Target, a DUF1795 domain-containing protein from an unclassified Nocardioides: MLPVDVPRGWRSTTLPGPGILLTVSPETMPPSGFKPVITLTSRATDLRMREHQATLRELVASTFDRVDIEDSDIYDFQGADVGYLRFFHRTPRHDVIVEVWSWLREGRVWSLACSADHRDHPDFSDLFDDVAATFDLDRAALVS

Starting antibody Fv: VH: QITLKESGPTLVKPTQTLTLTCTFSGFFFPFQIQLYSWIRQPPGKALEWLASILDEDQKAYNPSLKSRLTVTKDTSKNQVVLTMTNMDPVDTATYYCARVAYPDDYYWGQGTLVTVSS VL: DIQMTQSPSSLSTSVGDRVTITCRASQDVYANLAWYQQKPGKAPKLLIYDAFNADSGVASRFSGSGSGTDFTFTISSLQPEDVATYFCQQFGTFQLTFGQGTKLEIK

Here is the predicted structure of the unmutated complex.
Amino acid sequence: MLPVDVPRGWRSTTLPGPGILLTVSPETMPPSGFKPVITLTSRATDLRMREHQATLRELVASTFDRVDIEDSDIYDFQGADVGYLRFFHRTPRHDVIVEVWSWLREGRVWSLACSADHRDHPDFSDLFDDVAATFDLDRAALVS
Amino acid sequence: QITLKESGPTLVKPTQTLTLTCTFSGFFFPFQIQLYSWIRQPPGKALEWLASILDEDQKAYNPSLKSRLTVTKDTSKNQVVLTMTNMDPVDTATYYCARVAYPDDYYWGQGTLVTVSS
Amino acid sequence: DIQMTQSPSSLSTSVGDRVTITCRASQDVYANLAWYQQKPGKAPKLLIYDAFNADSGVASRFSGSGSGTDFTFTISSLQPEDVATYFCQQFGTFQLTFGQGTKLEIK
């Protein structure tokens, strides 16, 4: 049982593995030619949420040539802290917006990353928020 | 921008073990699938996939060669290593390292010719 | 594992002709399919990714279509420099598999 709900009309890839819980994309190509993707991953960590978010911002800034961190926050949802990061980066073909939600429990972090071309992102941002809102930390802990 | 370079011996004797190293530039972004693959092409023949690795817990091997192949990844050295045992002259081929990561991350190394002969 | 069946295995045609090459996957790979061009002695060159998307700098005469199990690669008007071997590659699983290739020649 997956720790998040898969959007209607989205299909999983067949890249299963430890630490990769979900990778899904829509069947149809948006106008930009960039297929949006939602990926849920997990890994072991000894960081707390503030340290995790700081490390994530540093990782993003050092990984991409052209990056703009547009928002970073830690907020409460259903009694748990949720880390949020939104950034823009450029690939050879596309300007991409990425939103990352993070959850921490007992030495493990789950990260939900949602990507879309900046031109398409307004059509997908509510969907990404809705998927993130379905994250069930108790279920995620059992699957990990 | 990602670059990949294969290195290792260009001549191997039959029965020896081949070890090839793919060195890549770039950093693992934890939210992007970065699958590294080894592919070979015998002279004048089709491409043949050998192995893929995402991390040490997620690997796949060509079933016809599985008993002879091991792939490992060392992210601290930016390296993926292929080991192929009991080499035979029919294993003479150009060996490629490739990286395919969603959404548009498709990179191949230039390849290294490995000749297996006495 | 997923097997890719590519056809035709070879094709000889004239400059200006339309070329069509197909790949069929043994299982659903969604749109996780790429098309490559390879000339002798060279590494494969990506032409089409995600079934439809031309790579940067690829001529407009090259196109791809399909999803699921059936995929088509088209050269709208064959040019002399297009003589090469073309093949598909699926990325729907870790077990990357390739079509056997189509050798394209000019009469």

The site spanned a set of target strands bearing Thr23, Val37, Val98 and Val100, a helical stretch from Leu56 to Thr63, and loops around Ile20, Lys35 and Arg93. All structures and binding outcomes here were computed, and none was measured. Residues are numbered sequentially along each chain, not by an antibody scheme.

The starting design was the initial baseline, and it could not be placed reliably on the target. The first candidate combined heavy-chain F29N (CDR-H1) and L54I (CDR-H2) with light-chain D55T (CDR-L2) and T93L (CDR-L3). It ranked lower. Its placement was also uncertain, and no single replacement could be blamed.

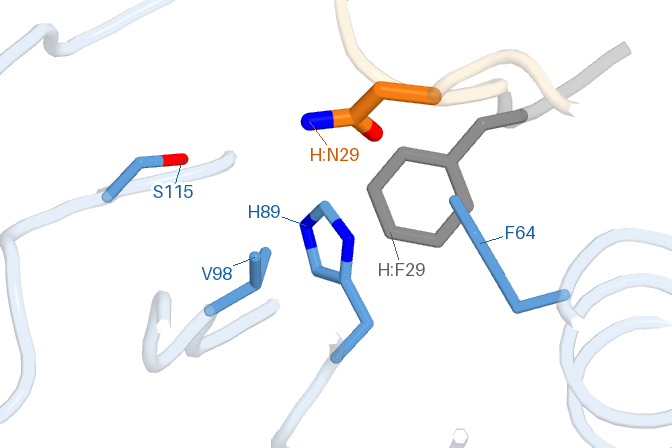
Heavy-chain F29N near target Phe64, His89 and Val98, with the old binder laid onto the new pose, the old side chain gray, the new one orange and target residues blue. Only one of the repeated predictions is pictured each time, with dashes for its possible hydrogen bonds; the text counts only contacts that most of the models share.

Light-chain D55P exchanged a CDR-L2 aspartate, whose partners were unknown, for proline. This candidate was predicted to bind worse. Proline removes a charge and restricts the backbone, but no trustworthy pose showed whether either mattered.

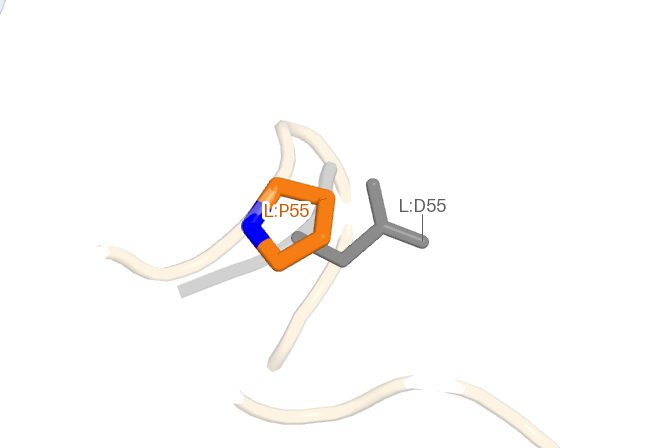
Light-chain D55P, with the old binder laid onto the new pose and no target residue close enough to draw.

Light-chain Y49N put a small amide in place of a framework aromatic ring with no assignable contacts. It ranked below the baseline. The docking stayed unresolved, leaving the result unexplained.

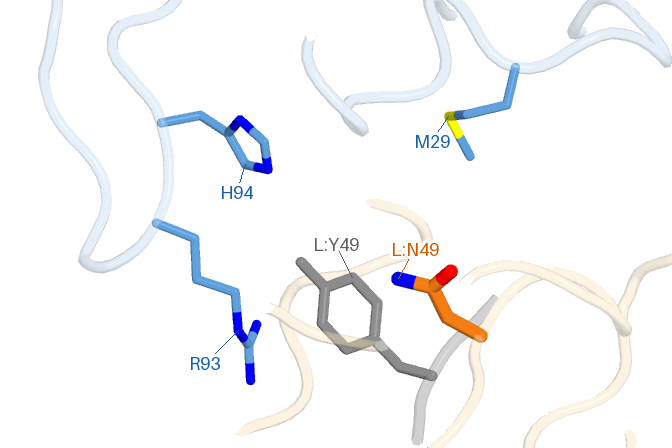
Light-chain Y49N with target Met29, Arg93 and His94.

In CDR-L2, light-chain A54Y replaced an alanine, also without known partners, with a bulky tyrosine. Predicted binding was worse, and there were no dependable contacts to say why.

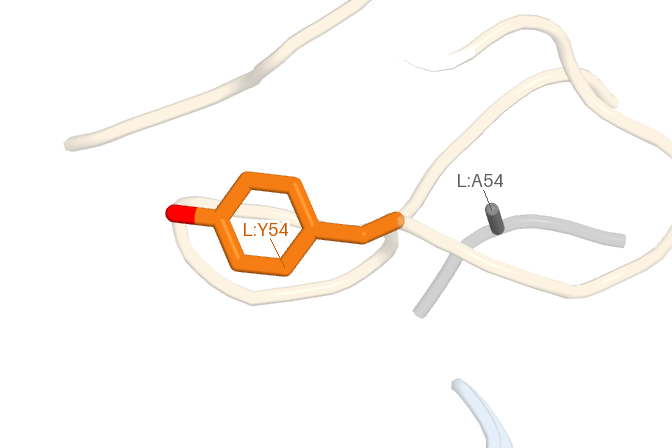
Light-chain A54Y, with the old binder overlaid on the new pose and no target residue within drawing range.

Heavy-chain F31L traded a CDR-H1 ring of undetermined role for a smaller, branched hydrophobic side chain. The candidate ranked lower and had no settled position on the target.

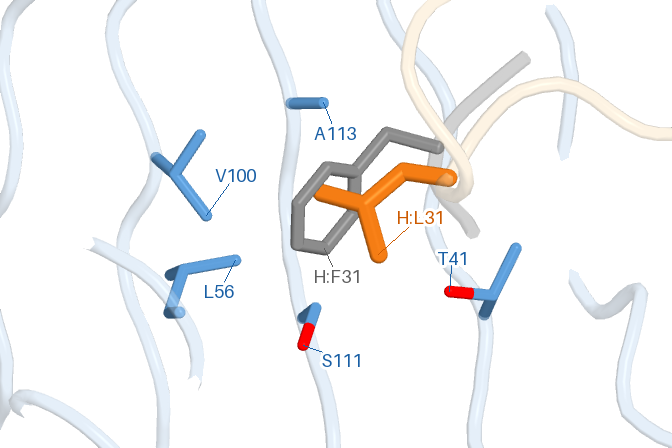
Heavy-chain F31L with target Leu56, Val100 and Ser111.

Light-chain T93F replaced a CDR-L3 threonine, whose contacts were likewise undefined, with phenylalanine. It was predicted to bind worse, again without an interpretable pose. The starting design remained the baseline.

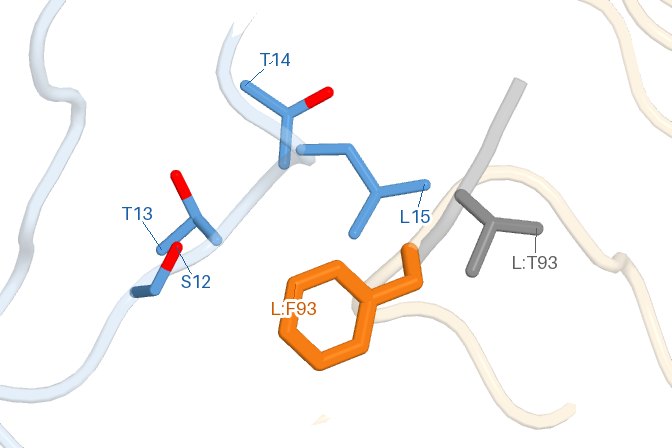
Light-chain T93F beside target Ser12 through Leu15.

The next candidate joined heavy-chain I33V (CDR-H1), D55N and E56D (both CDR-H2) with light-chain N32D (CDR-L1). None of the old residues had established partners. It ranked higher and became the baseline, now with a defined pose. Heavy-chain Val33 rested against target Thr23, while heavy-chain Asp56 lay against target Ile20, which heavy-chain Asn55 only grazed. Light-chain Asp32 made no consistent contact. The two shortened side chains may have let the heavy-chain loops sit closer, but the four replacements were not tested separately.

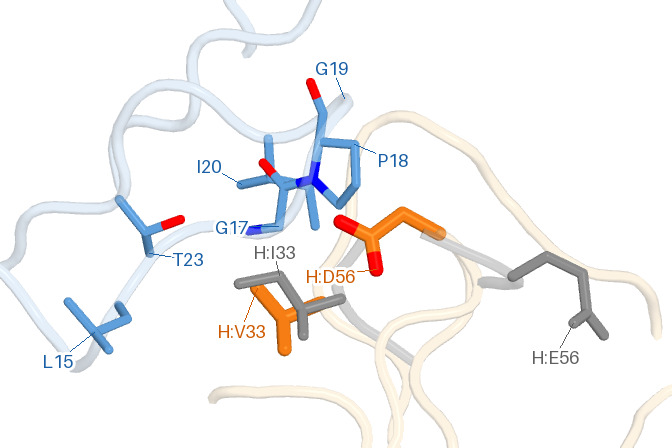
Heavy-chain I33V and E56D with target Leu15, Gly19, Ile20 and Thr23.

Heavy-chain Q58G removed a CDR-H2 glutamine that brushed target Pro16 and Gly17. Predicted binding improved, and the replacement was kept. Gly58 itself only skimmed those residues and target Pro18, but nearby heavy-chain Asp56 gained hydrogen bonds to the backbone of target Gly19 and Ile20. Heavy-chain Pro103 and Asp104 lost their packing against target Lys35 and Phe34, respectively. Glycine's small size or flexibility probably helped the Asp56 carboxylate reach the backbone amides of this target loop.

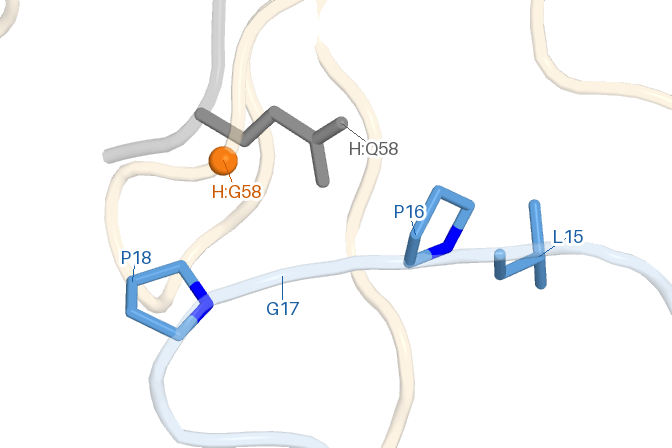
Heavy-chain Q58G beside target Leu15, Pro16, Gly17 and Pro18.

Heavy-chain Y102L (CDR-H3) was paired with light-chain N53F (CDR-L2). The tyrosine had leaned on target Val37, and the asparagine had hydrogen-bonded to the backbone of target Gly33. This candidate ranked far lower and was dropped. In a shifted pose, the leucine made only glancing contact with target Leu15 and Thr23, and the phenylalanine lay against target Met29. Some packing appeared elsewhere, but heavy-chain Asp56 lost its hydrogen bond to target Ile20 and its packing with target Gly17 and Gly19. Leucine lacks tyrosine's reach and phenylalanine lacks asparagine's hydrogen-bonding group, so either could have unsettled the interface.

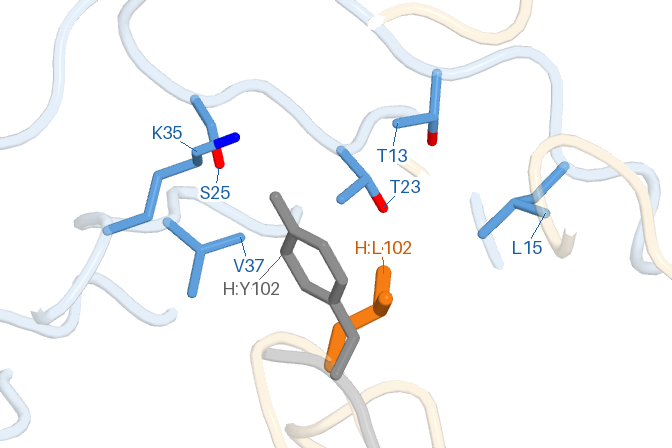
Heavy-chain Y102L with target Leu15, Thr23, Lys35 and Val37.

Heavy-chain Q32F (CDR-H1) came with light-chain D50Q (CDR-L2). The old glutamine had scarcely reached target Phe64, while the aspartate had touched target Met29 and formed a salt bridge with target Lys35. The pair was predicted to bind better, and both were carried forward. Heavy-chain Phe32 nestled against target Phe64 and Val98, and light-chain Gln50 kept the methionine contact without the salt bridge. Heavy-chain Phe31 and Tyr106 also picked up target Arg43 and Arg93, respectively. Covering a hydrophobic patch with a ring plausibly outweighed the lost charge pair, though neither replacement was isolated.

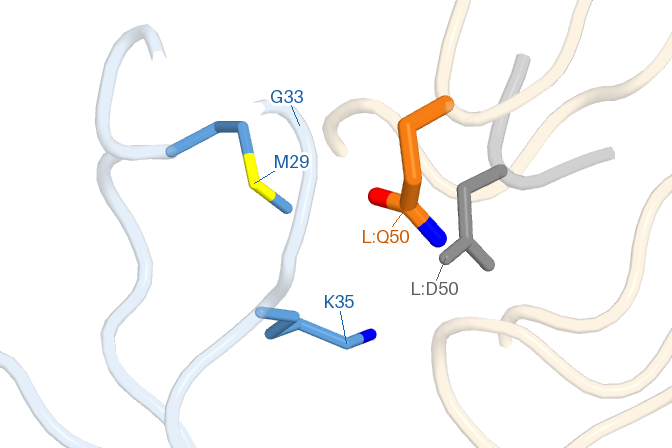
Light-chain D50Q with target Met29, Gly33 and Lys35.

Heavy-chain F28D put a charge in place of a CDR-H1 phenylalanine that had marginal contact with target Thr63. It ranked higher and became the baseline. The aspartate had no lasting target partner, although light-chain Asn53 now packed against target Gly33. The contacts explained little; a position contributing so little packing may simply have suited a polar residue.

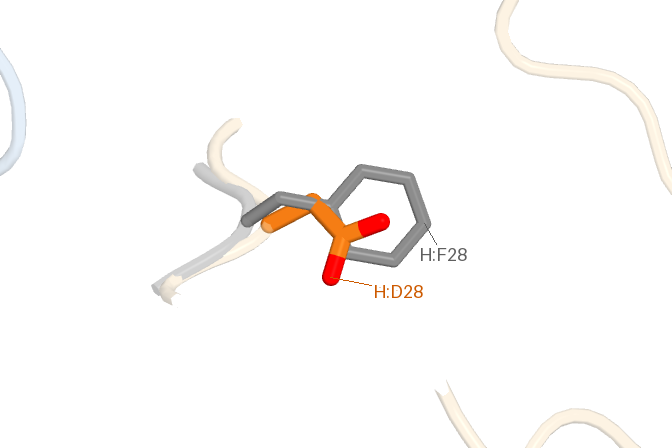
Heavy-chain F28D, with no target residue near enough to show.

Heavy-chain F31L was then tried on this baseline, where the phenylalanine sat against target Leu56 and Ser111. This time predicted binding was better, and leucine was retained. It held both contacts and added target Val100, while neighbouring heavy-chain Phe32 reached target Ala113. Leucine may have fitted better beside that ring. The same replacement had ranked lower in the starting design, which lacked both the ring and a defined pose, so its benefit appeared to depend on context.

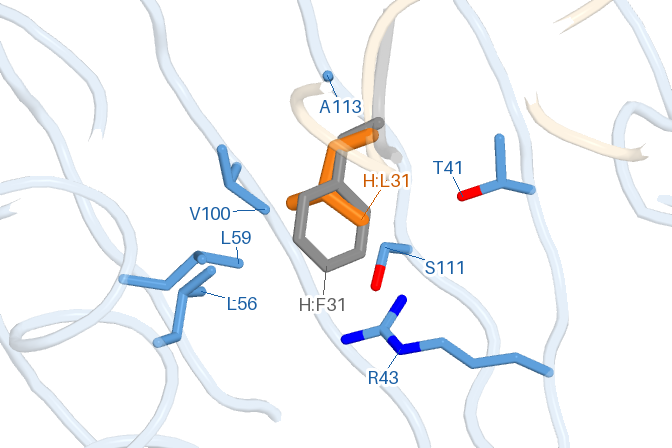
Heavy-chain F31L among target Leu56, Val100, Ser111 and Ala113.

Light-chain D55E lengthened by one methylene an aspartate that formed a salt bridge with target Arg93. The candidate ranked lower and was set aside. Glutamate kept the bridge, and light-chain Asn53 gained a hydrogen bond to the backbone of target Gly33. However, heavy-chain Asp104 lost its own bridge to that arginine and its packing with target Thr91, and heavy-chain Val33 lost target Thr14. The longer acid may have drawn the shared arginine out of position.

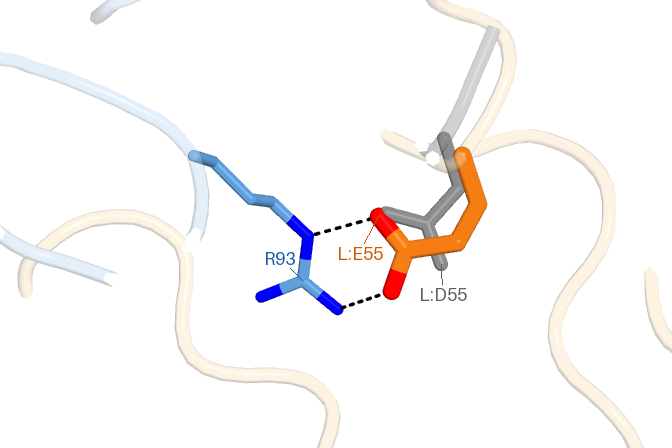
Light-chain D55E with target Arg93.

Heavy-chain D104S replaced a CDR-H3 aspartate that packed against and hydrogen-bonded to target Thr91 and Arg93, also forming a salt bridge with the latter. Predicted binding was far worse, and the baseline stood. The pose moved, leaving serine in faint contact with target Gly33, Phe34, Lys35 and Arg93. Heavy-chain Phe27 and Pro103 found new packing, but heavy-chain Asp56 lost its hold on target Gly17 and Gly19. Short, neutral serine probably could not anchor CDR-H3 as the carboxylate had.

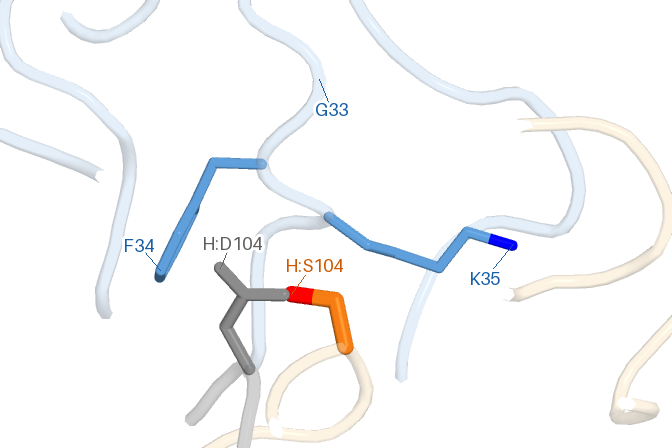
Heavy-chain D104S near target Gly33, Phe34 and Lys35, with the old binder laid onto the new pose.

The best design carried heavy-chain F28D, F31L, Q32F, I33V, D55N, E56D and Q58G, with light-chain N32D and D50Q. It ranked far higher than the start, and its interface was predicted with confidence.

Its sequence: VH: QITLKESGPTLVKPTQTLTLTCTFSGFDFPLFVQLYSWIRQPPGKALEWLASILNDDGKAYNPSLKSRLTVTKDTSKNQVVLTMTNMDPVDTATYYCARVAYPDDYYWGQGTLVTVSS VL: DIQMTQSPSSLSTSVGDRVTITCRASQDVYADLAWYQQKPGKAPKLLIYQAFNADSGVASRFSGSGSGTDFTFTISSLQPEDVATYFCQQFGTFQLTFGQGTKLEIK

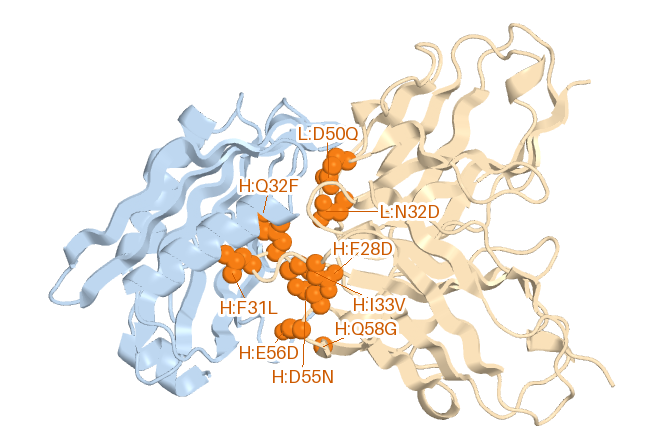
The final complex, with the target pale blue, the binder pale orange and side chains that differ from the start as orange spheres.

The predictions favored a hydrophobic CDR-H1, with heavy-chain Phe29, Leu31 and Phe32 covering the target surface around Leu56, Phe64, Val98 and Val100, and a polar residue at the outlying heavy-chain position 28. At the target's Gly19–Ile20 backbone they favored heavy-chain Asp56, with glycine two positions along. Target Arg93 was best served by two short acids, heavy-chain Asp104 and light-chain Asp55, alongside the ring of light-chain Tyr49. In the final model, light-chain Asp32 also paired with target Arg11 and Lys35, and heavy-chain Tyr102 covered target Val37. The predictions disfavored removing the carboxylate of heavy-chain Asp104, lengthening light-chain Asp55, and giving up heavy-chain Tyr102 and light-chain Asn53 together for purely hydrophobic side chains.